The target was the crossover junction endodeoxyribonuclease RuvC from Helicobacter acinonychis.

Target sequence: MHILGIDPGSRKCGYAIISYASNKLSLITAGFINITTTHLQEQILDLIEALDCLLDRYEVHEVAIEDIFFGYNPKSVIKLAQFRGALSLKILERVGNFSEYTPLQVKKALTGNGKAAKEQVAFMVKRLLHITSEIKPLDISDAIAVAIMHAQRLKLY

Starting nanobody, numbered sequentially along the chain: QVQLVESGGGLVQTGDSLRLSCAASGRTSAINIMGWFRQAPGKERELVAAIDRSGDSTYYADFAKGRFTISRDNAKNMLYLRMSSLKPEDTAVYYCAAAAYYAALSNKEMFSYWGQGTQVTVSS

Here is the predicted structure of the unmutated complex.
Amino acid sequence: MHILGIDPGSRKCGYAIISYASNKLSLITAGFINITTTHLQEQILDLIEALDCLLDRYEVHEVAIEDIFFGYNPKSVIKLAQFRGALSLKILERVGNFSEYTPLQVKKALTGNGKAAKEQVAFMVKRLLHITSEIKPLDISDAIAVAIMHAQRLKLY
Amino acid sequence: QVQLVESGGGLVQTGDSLRLSCAASGRTSAINIMGWFRQAPGKERELVAAIDRSGDSTYYADFAKGRFTISRDNAKNMLYLRMSSLKPEDTAVYYCAAAAYYAALSNKEMFSYWGQGTQVTVSS
């Protein structure tokens, strides 16, 4: 089973695809989509172009998306929600499903502590997937953590 | 949708220099990385050089280091490969390629857009 984890952002959107079978996790690919345009319409189209390229190359059965955590700026929250809506639509069209997880749920699943530091999450990601190479930037580790969260949820069912 | 068209190939002699160009069109704002690949007859396509959008991060294959220079002009949507000190073993079809996302673990698997190629032939 192939799980796509997404850490959404209007500027940098992290992604990771993991294989989960027989209680074994392995990393297939991980990276990010760098969005350099500033207008929402262009940002959406650039994201969709990149997602189509990714989904054309890799088989994906399940999708996990990290939930938006509201900040103090209402305009940026609204823009991010609109961006997330477009992301969700593409995923539903191409894959047919997604699950959502809060940052606290992801951190707790990976480290046992919902308030874990980013570096603690990255350490657990590398350990669980037996990754010896450096994974940079940490945005990539965040996307892998989202995929692992979903794999652990599937194990319980 | 991104389209890529290469130009600048041709027949040259050992020791010559040559500059390849690649024009990108379509949804070029989606391009994160561009690169050059080559394929000699009977061989697999291999990465020659790659460059990110800013131009600050470059990659060169070992055979290209010190001889080839990749560059891009984002205002014109152009990618270049300046090849110097050419050898007969550089004879190949050269392909422009582009990626809409970064892959941390593989440089080859992220390229989704390809030109039709331009022939470079280096005679003895």
């Amino acid at each position: 089973m192939h799980i796509l984890g997404i850490d959404p952002g209007s500027r940098k959107c992290g992604y990771a695809i993991i294989s989960y079978a027989s209680n074994k996790l392995s990393l297939i690919t991980a990276g990010f989509i760098n969005i350099t345009t500033t207008h929402l319409q262009e940002q959406i189209l650039d994201l969709i172009e990149a997602l189509d390229c990714l989904l054309d190359r890799y088989e994906v059965h399940e999708v996990a998306i990290e939930d938006i955590f509201f900040g103090y700026n209402p305009k940026s929250v609204i823009k991010l929600a609109q961006f997330r809506g477009a992301l969700s639509l593409k995923i539903l069209e191409r894959v047919g499903n997604f699950s959502e997880y809060t940052p606290l749920q992801v951190k707790k699943a990976l480290t046992g502590n919902g308030k874990a530091a980013k570096e603690q999450v990255a350490f657990m990601v590398k350990r669980l997937l037996h990754i010896t190479s450096e994974i940079k930037p940490l945005d990539i580790s965040d996307a892998i953590a989202v995929a692992i969260m979903h794999a652990q949820r599937l194990k319980l069912y | 949708q991104v389209q890529l068209v290469e130009s600048g190939g041709g027949l040259v002699q050992t020791g010559d220099s040559l500059r390849l160009s690649c024009a990108a069109s379509g949804r070029t704002s989606a391009i994160n990385i561009m690169g050059w690949f080559r394929q000699a007859p009977g061989k697999e396509r291999e990465l020659v050089a790659a460059i990110d959008r800013s131009g600050d991060s470059t990659y060169y294959a070992d055979f290209a280091k010190g001889r080839f220079t990749i560059s891009r002009d984002n205002a014109k949507n152009m990618l270049y490969l300046r090849m110097s000190s050419l050898k007969p073993e550089d004879t190949a079809v050269y392909y422009c390629a582009a990626a809409a996302y970064y892959a941390a673990l593989s440089n080859k698997e992220m390229f989704s857009y390809w030109g039709q190629g331009t022939q470079v032939t280096v005679s003895s």

Every structure and binding outcome described here was computed, and none was measured.

## Step 1: Y101F+Y113P

Y101F+Y113P, both in CDR3, sent computed binding far below that of the starting design. The binder's Tyr101 had rested against target Tyr15, Cys53 and Leu54 and hydrogen-bonded to Arg57. Its Tyr113 had touched target Cys53 and hydrogen-bonded to Glu49. Phenylalanine lacks the hydroxyl, while proline gives up the aromatic ring too and constrains the backbone. Either could have mattered, but the variant could not be placed reliably on the target.

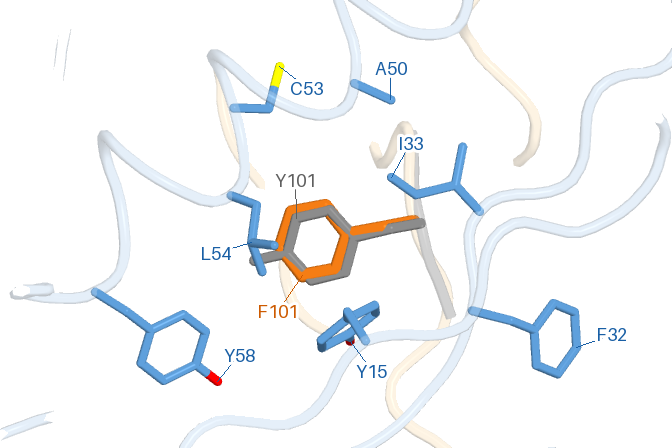
Y101F near target Tyr15, Cys53 and Leu54, with the old side chain gray, the new one orange and target residues blue. Only one of the repeated predictions is pictured each time, with dashes for its possible hydrogen bonds; the text goes by what most predictions agree on, which may be fewer bonds.

## Step 2: N32Q+M110A

N32Q+M110A was predicted to improve binding and became the running best. In CDR1, Gln32 offered the same amide as asparagine on a longer arm, and kept both the packing against target Asn34 and the hydrogen bond to its backbone. In CDR3, Met110 had only grazed target Arg57, and alanine made no lasting contact.

The neighbouring binder residue Glu109 gained a salt bridge to target Arg57, and binder Ala100 reached target Cys53, although binder Ala30 and Ala104 lost contacts. Removing the methionine may have helped the salt bridge form, but the edits were not tested separately.

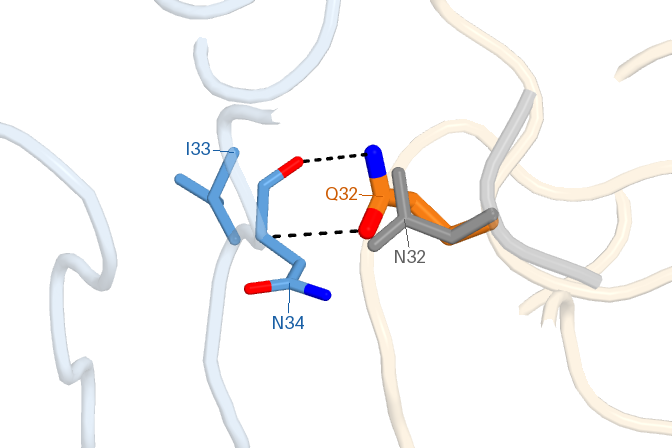
N32Q beside target Ile33 and Asn34.

## Step 3: S29D+S112I

With S29D+S112I, the nanobody was predicted to bind far more weakly than the running best. Ser29 in CDR1 had hydrogen-bonded to target Asp46, so an aspartate there would probably face a like charge. Ser112 in CDR3 had sat against target Cys53, where a branched isoleucine may not fit. No dependable model of the complex emerged to test either idea.

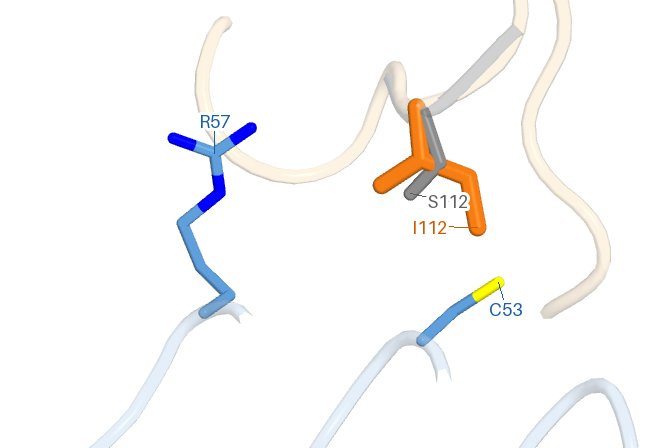
S112I, overlaid on the earlier design's pose, near target Cys53 and Arg57.

## Step 4: D52S+Y102N+S106G

Computed binding went up with D52S+Y102N+S106G, and all three edits were carried forward. Tyr102 in CDR3 had packed against target Phe32 and used its backbone to hydrogen-bond with target Tyr15 and Phe32. Asn102 kept all of this and added a hydrogen bond from its side chain to the Phe32 backbone. A short amide is well suited to pairing with the exposed edge of a strand.

Binder positions 52 (CDR2) and 106 (CDR3) had no stable contact before or after, and binder Ala100 lost a contact with target Glu49. The added bond was the most visible explanation, though indirect effects of the other edits remained possible.

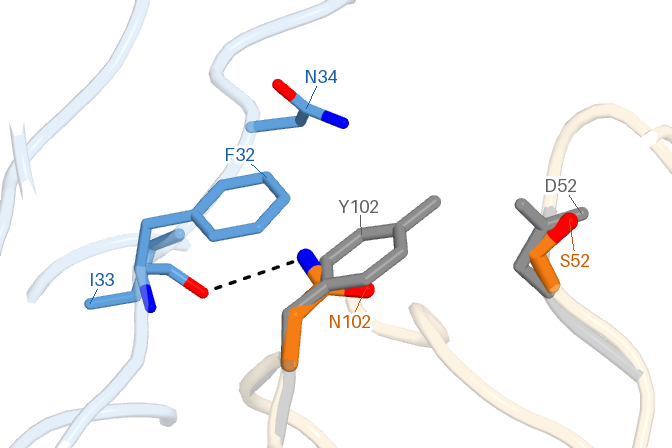
Y102N and D52S with target Phe32, Ile33 and Asn34.

## Step 5: R53D+A100T

The variant R53D+A100T was predicted to bind more tightly and took over as the running best. Arg53 in CDR2 had merely brushed target Thr36, and aspartate made no steady contact. In CDR3, Thr100 lay against target Ala50 and Cys53 as alanine had, perhaps filling the space along that helix more fully.

Elsewhere, the backbones of binder Gln1 and Ala30 gained hydrogen bonds to target Glu49 and Asp46 respectively, while binder Asn102 lost its bond to target Tyr15. This suggested a small resettling of the nanobody, which either edit could have caused.

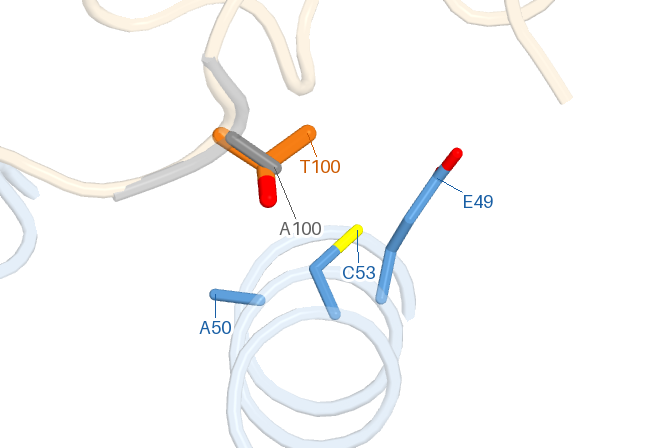
A100T beside target Glu49, Ala50 and Cys53.

## Step 6: R27Q+A110K

R27Q+A110K was predicted to impair binding severely. Arg27 in CDR1 had leaned on target Leu45 and formed salt bridges with Asp46 and Glu49, which neutral glutamine cannot do. Binder Ala110 had been just within reach of target Arg57, where lysine might be repelled. Both explanations were inferences from charge, since the variant found no convincing position on the target.

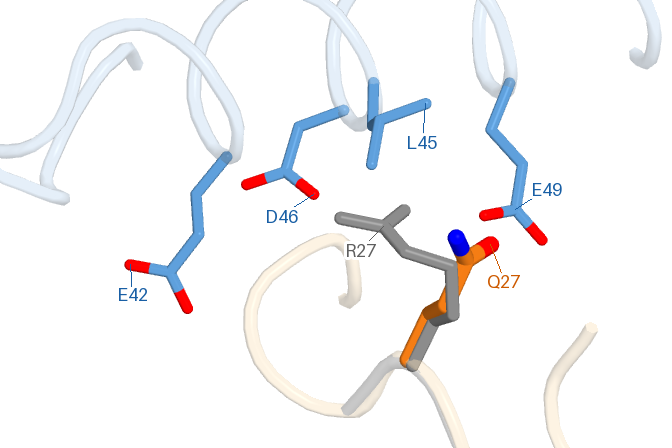
R27Q, overlaid on the earlier design's pose, near target Glu42, Leu45, Asp46 and Glu49.

## Step 7: R27D+L105V

Computed binding dropped steeply with R27D+L105V. Aspartate at binder position 27 put a negative charge where arginine had paired with target Asp46 and Glu49. Leu105 in CDR3 had nestled against target Leu27, Ala30 and Ile135, a hydrophobic patch that the shorter valine might struggle to reach. The modelled complex was too uncertain to show new contacts.

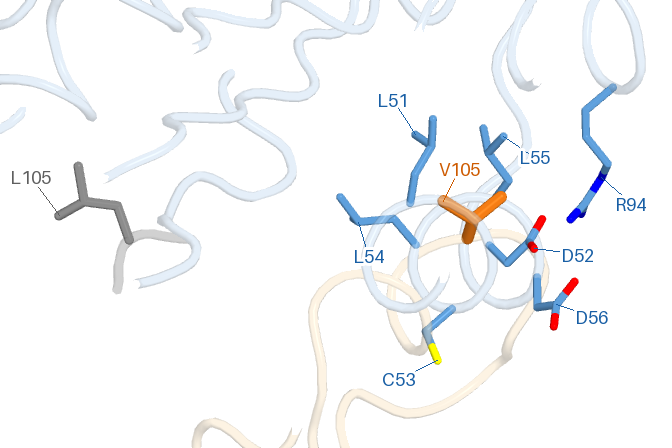
L105V, overlaid on the earlier design's pose, with target residues including Cys53, Leu54 and Arg94.

## Step 8: Y101R+A104M+N107S

The CDR3 triple Y101R+A104M+N107S was predicted to bind much more weakly. The binder's Tyr101 had occupied a largely nonpolar site formed by target Tyr15, Ile33, Cys53 and Leu54. Arginine would bring a positive charge into it, close to target Arg57. Binder Ala104 and Asn107 had made backbone hydrogen bonds along target residues 28 to 30, and Asn107 had also bonded to target Tyr58. Without a trustworthy pose, the fate of those bonds was unknown.

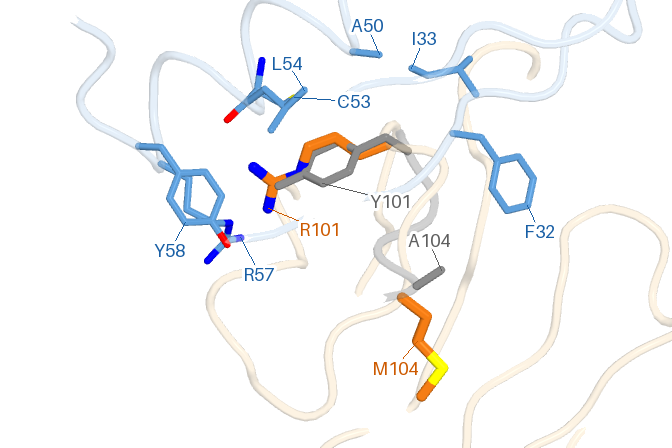
Y101R and A104M, overlaid on the earlier design's pose, with target Phe32, Ile33, Leu54 and Arg57.

## Step 9: Y101H+Y113I

Y101H+Y113I brought computed binding down sharply. The binder's His101 still touched target Tyr15 and Leu54, but no longer reached Ile33, Cys53 or Arg57. Binder Ile113 made no lasting contact where tyrosine had engaged target Glu49 and Cys53. Binder Gln1 and Ala30 also lost their hydrogen bonds, while binder Asp53 gained one to target Asn34. The smaller side chains apparently could not cover the same surface as the tyrosines.

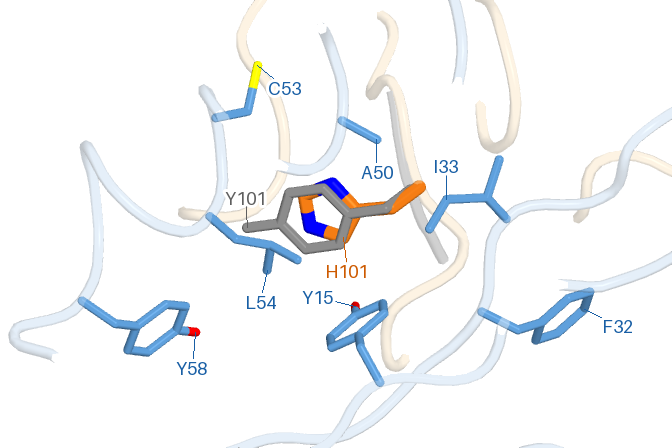
Y101H among target Tyr15, Ile33, Cys53 and Leu54.

## Step 10: A30K+L105Y

A large fall in computed binding followed A30K+L105Y. In CDR1, Lys30 kept alanine's packing and added a salt bridge to target Glu49, but lost the backbone hydrogen bond to Asp46. Binder Tyr105 traded target Ile135 for Ile140 and added hydrogen bonds to target Thr29 and the Glu134 backbone.

Meanwhile, binder Gln1, Tyr101 and Asn107 lost their bonds to target Glu49, Arg57 and Ile28 respectively. The larger residues may have gained local contacts by displacing other parts of the interface, though the contacts did not clearly explain so large a fall.

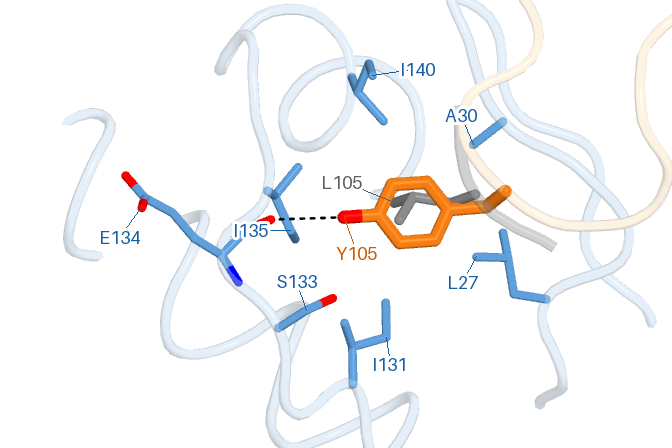
L105Y with target Leu27, Ala30, Glu134, Ile135 and Ile140.

## Step 11: L105W+F111W

L105W+F111W, both in CDR3, was predicted to impair binding. The binder's Trp105 spread across target Leu27, Ile131, Ser133 and Ile135 and bonded to the Glu134 backbone, but gave up leucine's packing and backbone pairing with target Ala30. Binder Trp111 lacked the backbone bond that phenylalanine had made to target Arg57. Binder Tyr101 and Asn107 lost hydrogen bonds too, suggesting that the extra bulk had drawn the loop away from the target strand.

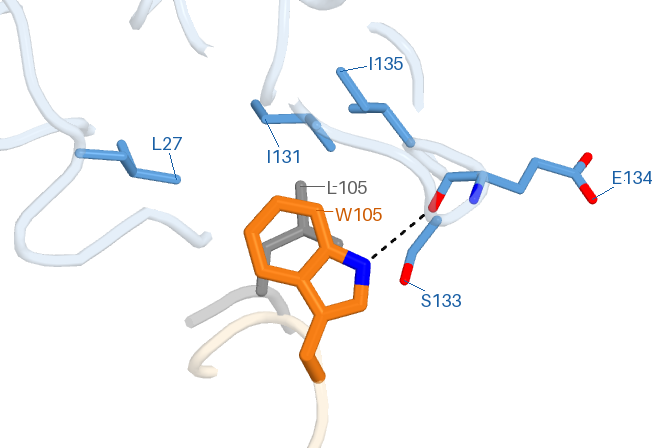
L105W, with the old binder overlaid on the new pose, near target Leu27, Ile131, Ser133 and Ile135.

## Step 12: G106Y+E109S

With G106Y+E109S in CDR3, computed binding went far down. The binder's Gly106 had lightly skimmed target Leu27, Ile28 and Thr29, and tyrosine found no stable contact despite its size. Binder Glu109 had held target Arg57 through a salt bridge and a backbone hydrogen bond, whereas serine hardly reached it. The lost charge pair was a plausible cause, as was the loss of glycine's flexibility.

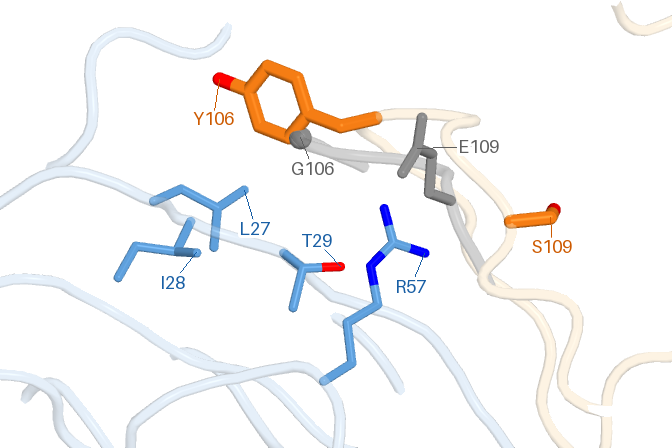
E109S and G106Y with target Leu27, Ile28, Thr29 and Arg57.

## Step 13: S29T+A104L

S29T+A104L was predicted to bind more weakly than the running best. The binder's Thr29 kept serine's hydrogen bond to target Asp46 and also touched Thr37. Binder Leu104 kept its backbone pairing and added packing against target Ala30, Ile135 and Ile140. However, binder Leu105 lost both its packing and its backbone bond with target Ala30, and binder Gln1 let go of target Glu49. The adjacent leucines may have competed for one patch.

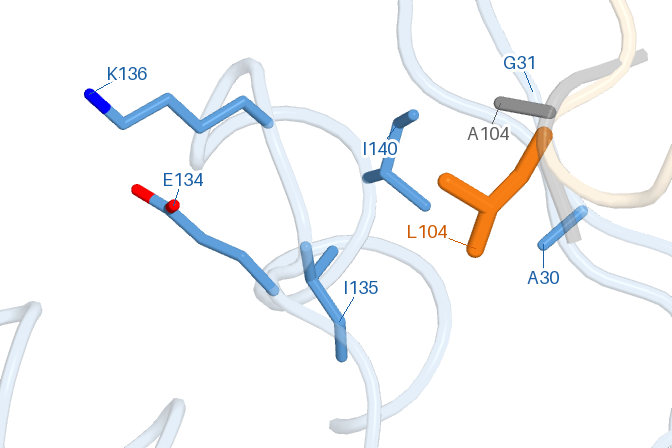
A104L near target Ala30, Ile135 and Ile140.

## Step 14: R27Q+Y101L+Y113Q

R27Q+Y101L+Y113Q was predicted to impair binding greatly. It removed the CDR1 charge that had paired with target Asp46 and Glu49, along with both CDR3 rings that had lain against target Cys53. No reliable arrangement of the complex was found, and the loss could not be divided among the three edits.

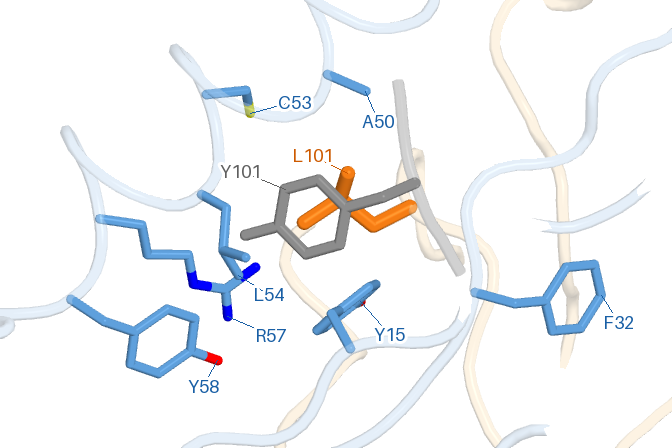
Y101L near target Tyr15, Cys53, Leu54 and Arg57.

## Step 15: Y101T+Y113Q

Computed binding fell heavily with Y101T+Y113Q. The binder's Thr101 hydrogen-bonded to target Tyr15 and touched Ile33 and Ala50, but lacked tyrosine's contacts with Cys53, Leu54 and Arg57. Binder Gln113 did not hold on to target Glu49 or Cys53. Because binder Arg27 was retained this time, the step showed that replacing the two tyrosines was enough for a large predicted loss.

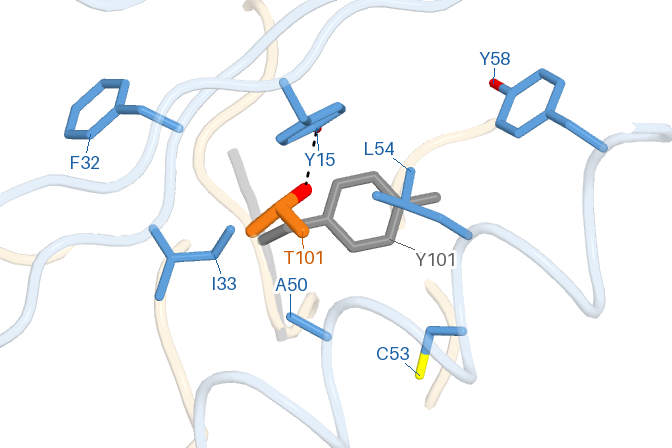
Y101T among target Tyr15, Ile33, Ala50 and Leu54.

## Step 16: A30L+Y113F

A30L+Y113F lowered computed binding. The binder's Leu30 still lay against target Asp46 and Glu49, but without alanine's backbone hydrogen bond to Asp46. Binder Phe113 had no persistent contact, hinting that tyrosine's hydroxyl had positioned the ring by bonding to target Glu49. Binder Gln1 and Arg27 also lost their links to that glutamate, possibly through crowding by the leucine.

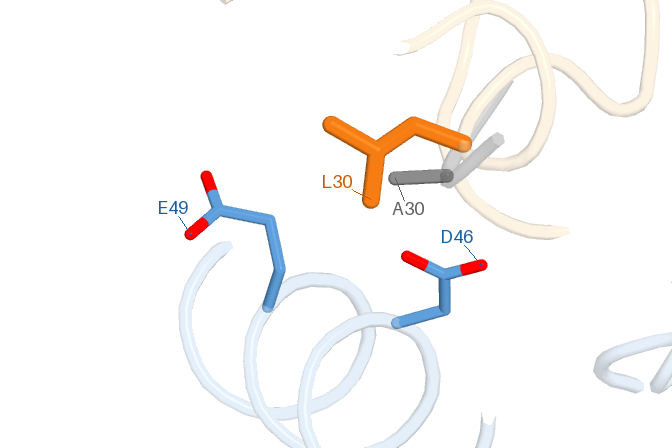
A30L beside target Asp46 and Glu49.

## The final design

The best design overall came from step 5 and carried N32Q+D52S+R53D+A100T+Y102N+S106G+M110A. It was predicted to bind far more tightly than the starting nanobody, and its interface was modelled with confidence.

Final sequence: QVQLVESGGGLVQTGDSLRLSCAASGRTSAIQIMGWFRQAPGKERELVAAISDSGDSTYYADFAKGRFTISRDNAKNMLYLRMSSLKPEDTAVYYCAAATYNAALGNKEAFSYWGQGTQVTVSS

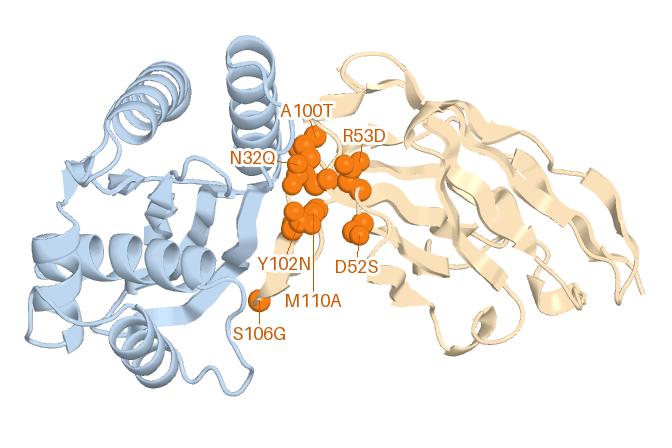
The whole final complex, with the target pale blue, the binder pale orange and side chains that differ from the start as orange spheres.

## What this target wants from a binder

At the target's acidic Asp46 and Glu49, the predictions favored a binder with positive Arg27, small Ser29 and Ala30, and hydroxyl-bearing Tyr113. In the nonpolar site around target Tyr15, Ile33, Cys53 and Leu54, they favored Tyr101, with compact Thr100 and Ser112 against the helix. Target Arg57 was best met by acidic Glu109 and the Tyr101 hydroxyl.

Along the target strand from Leu27 to Asn34, the preferred binder offered amides at positions 32, 102 and 107, small residues at 104 and 106, and a medium-sized hydrophobic leucine at 105. Much of that contact ran from backbone to backbone.

The predictions argued against losing the charges at binder positions 27 and 109, replacing Tyr101 or Tyr113, putting acids opposite target Asp46, or adding bulk at binder positions 30 and 104 to 106. Larger side chains often gained contacts while backbone hydrogen bonds disappeared. Since every step combined edits, each single-position preference remained an inference.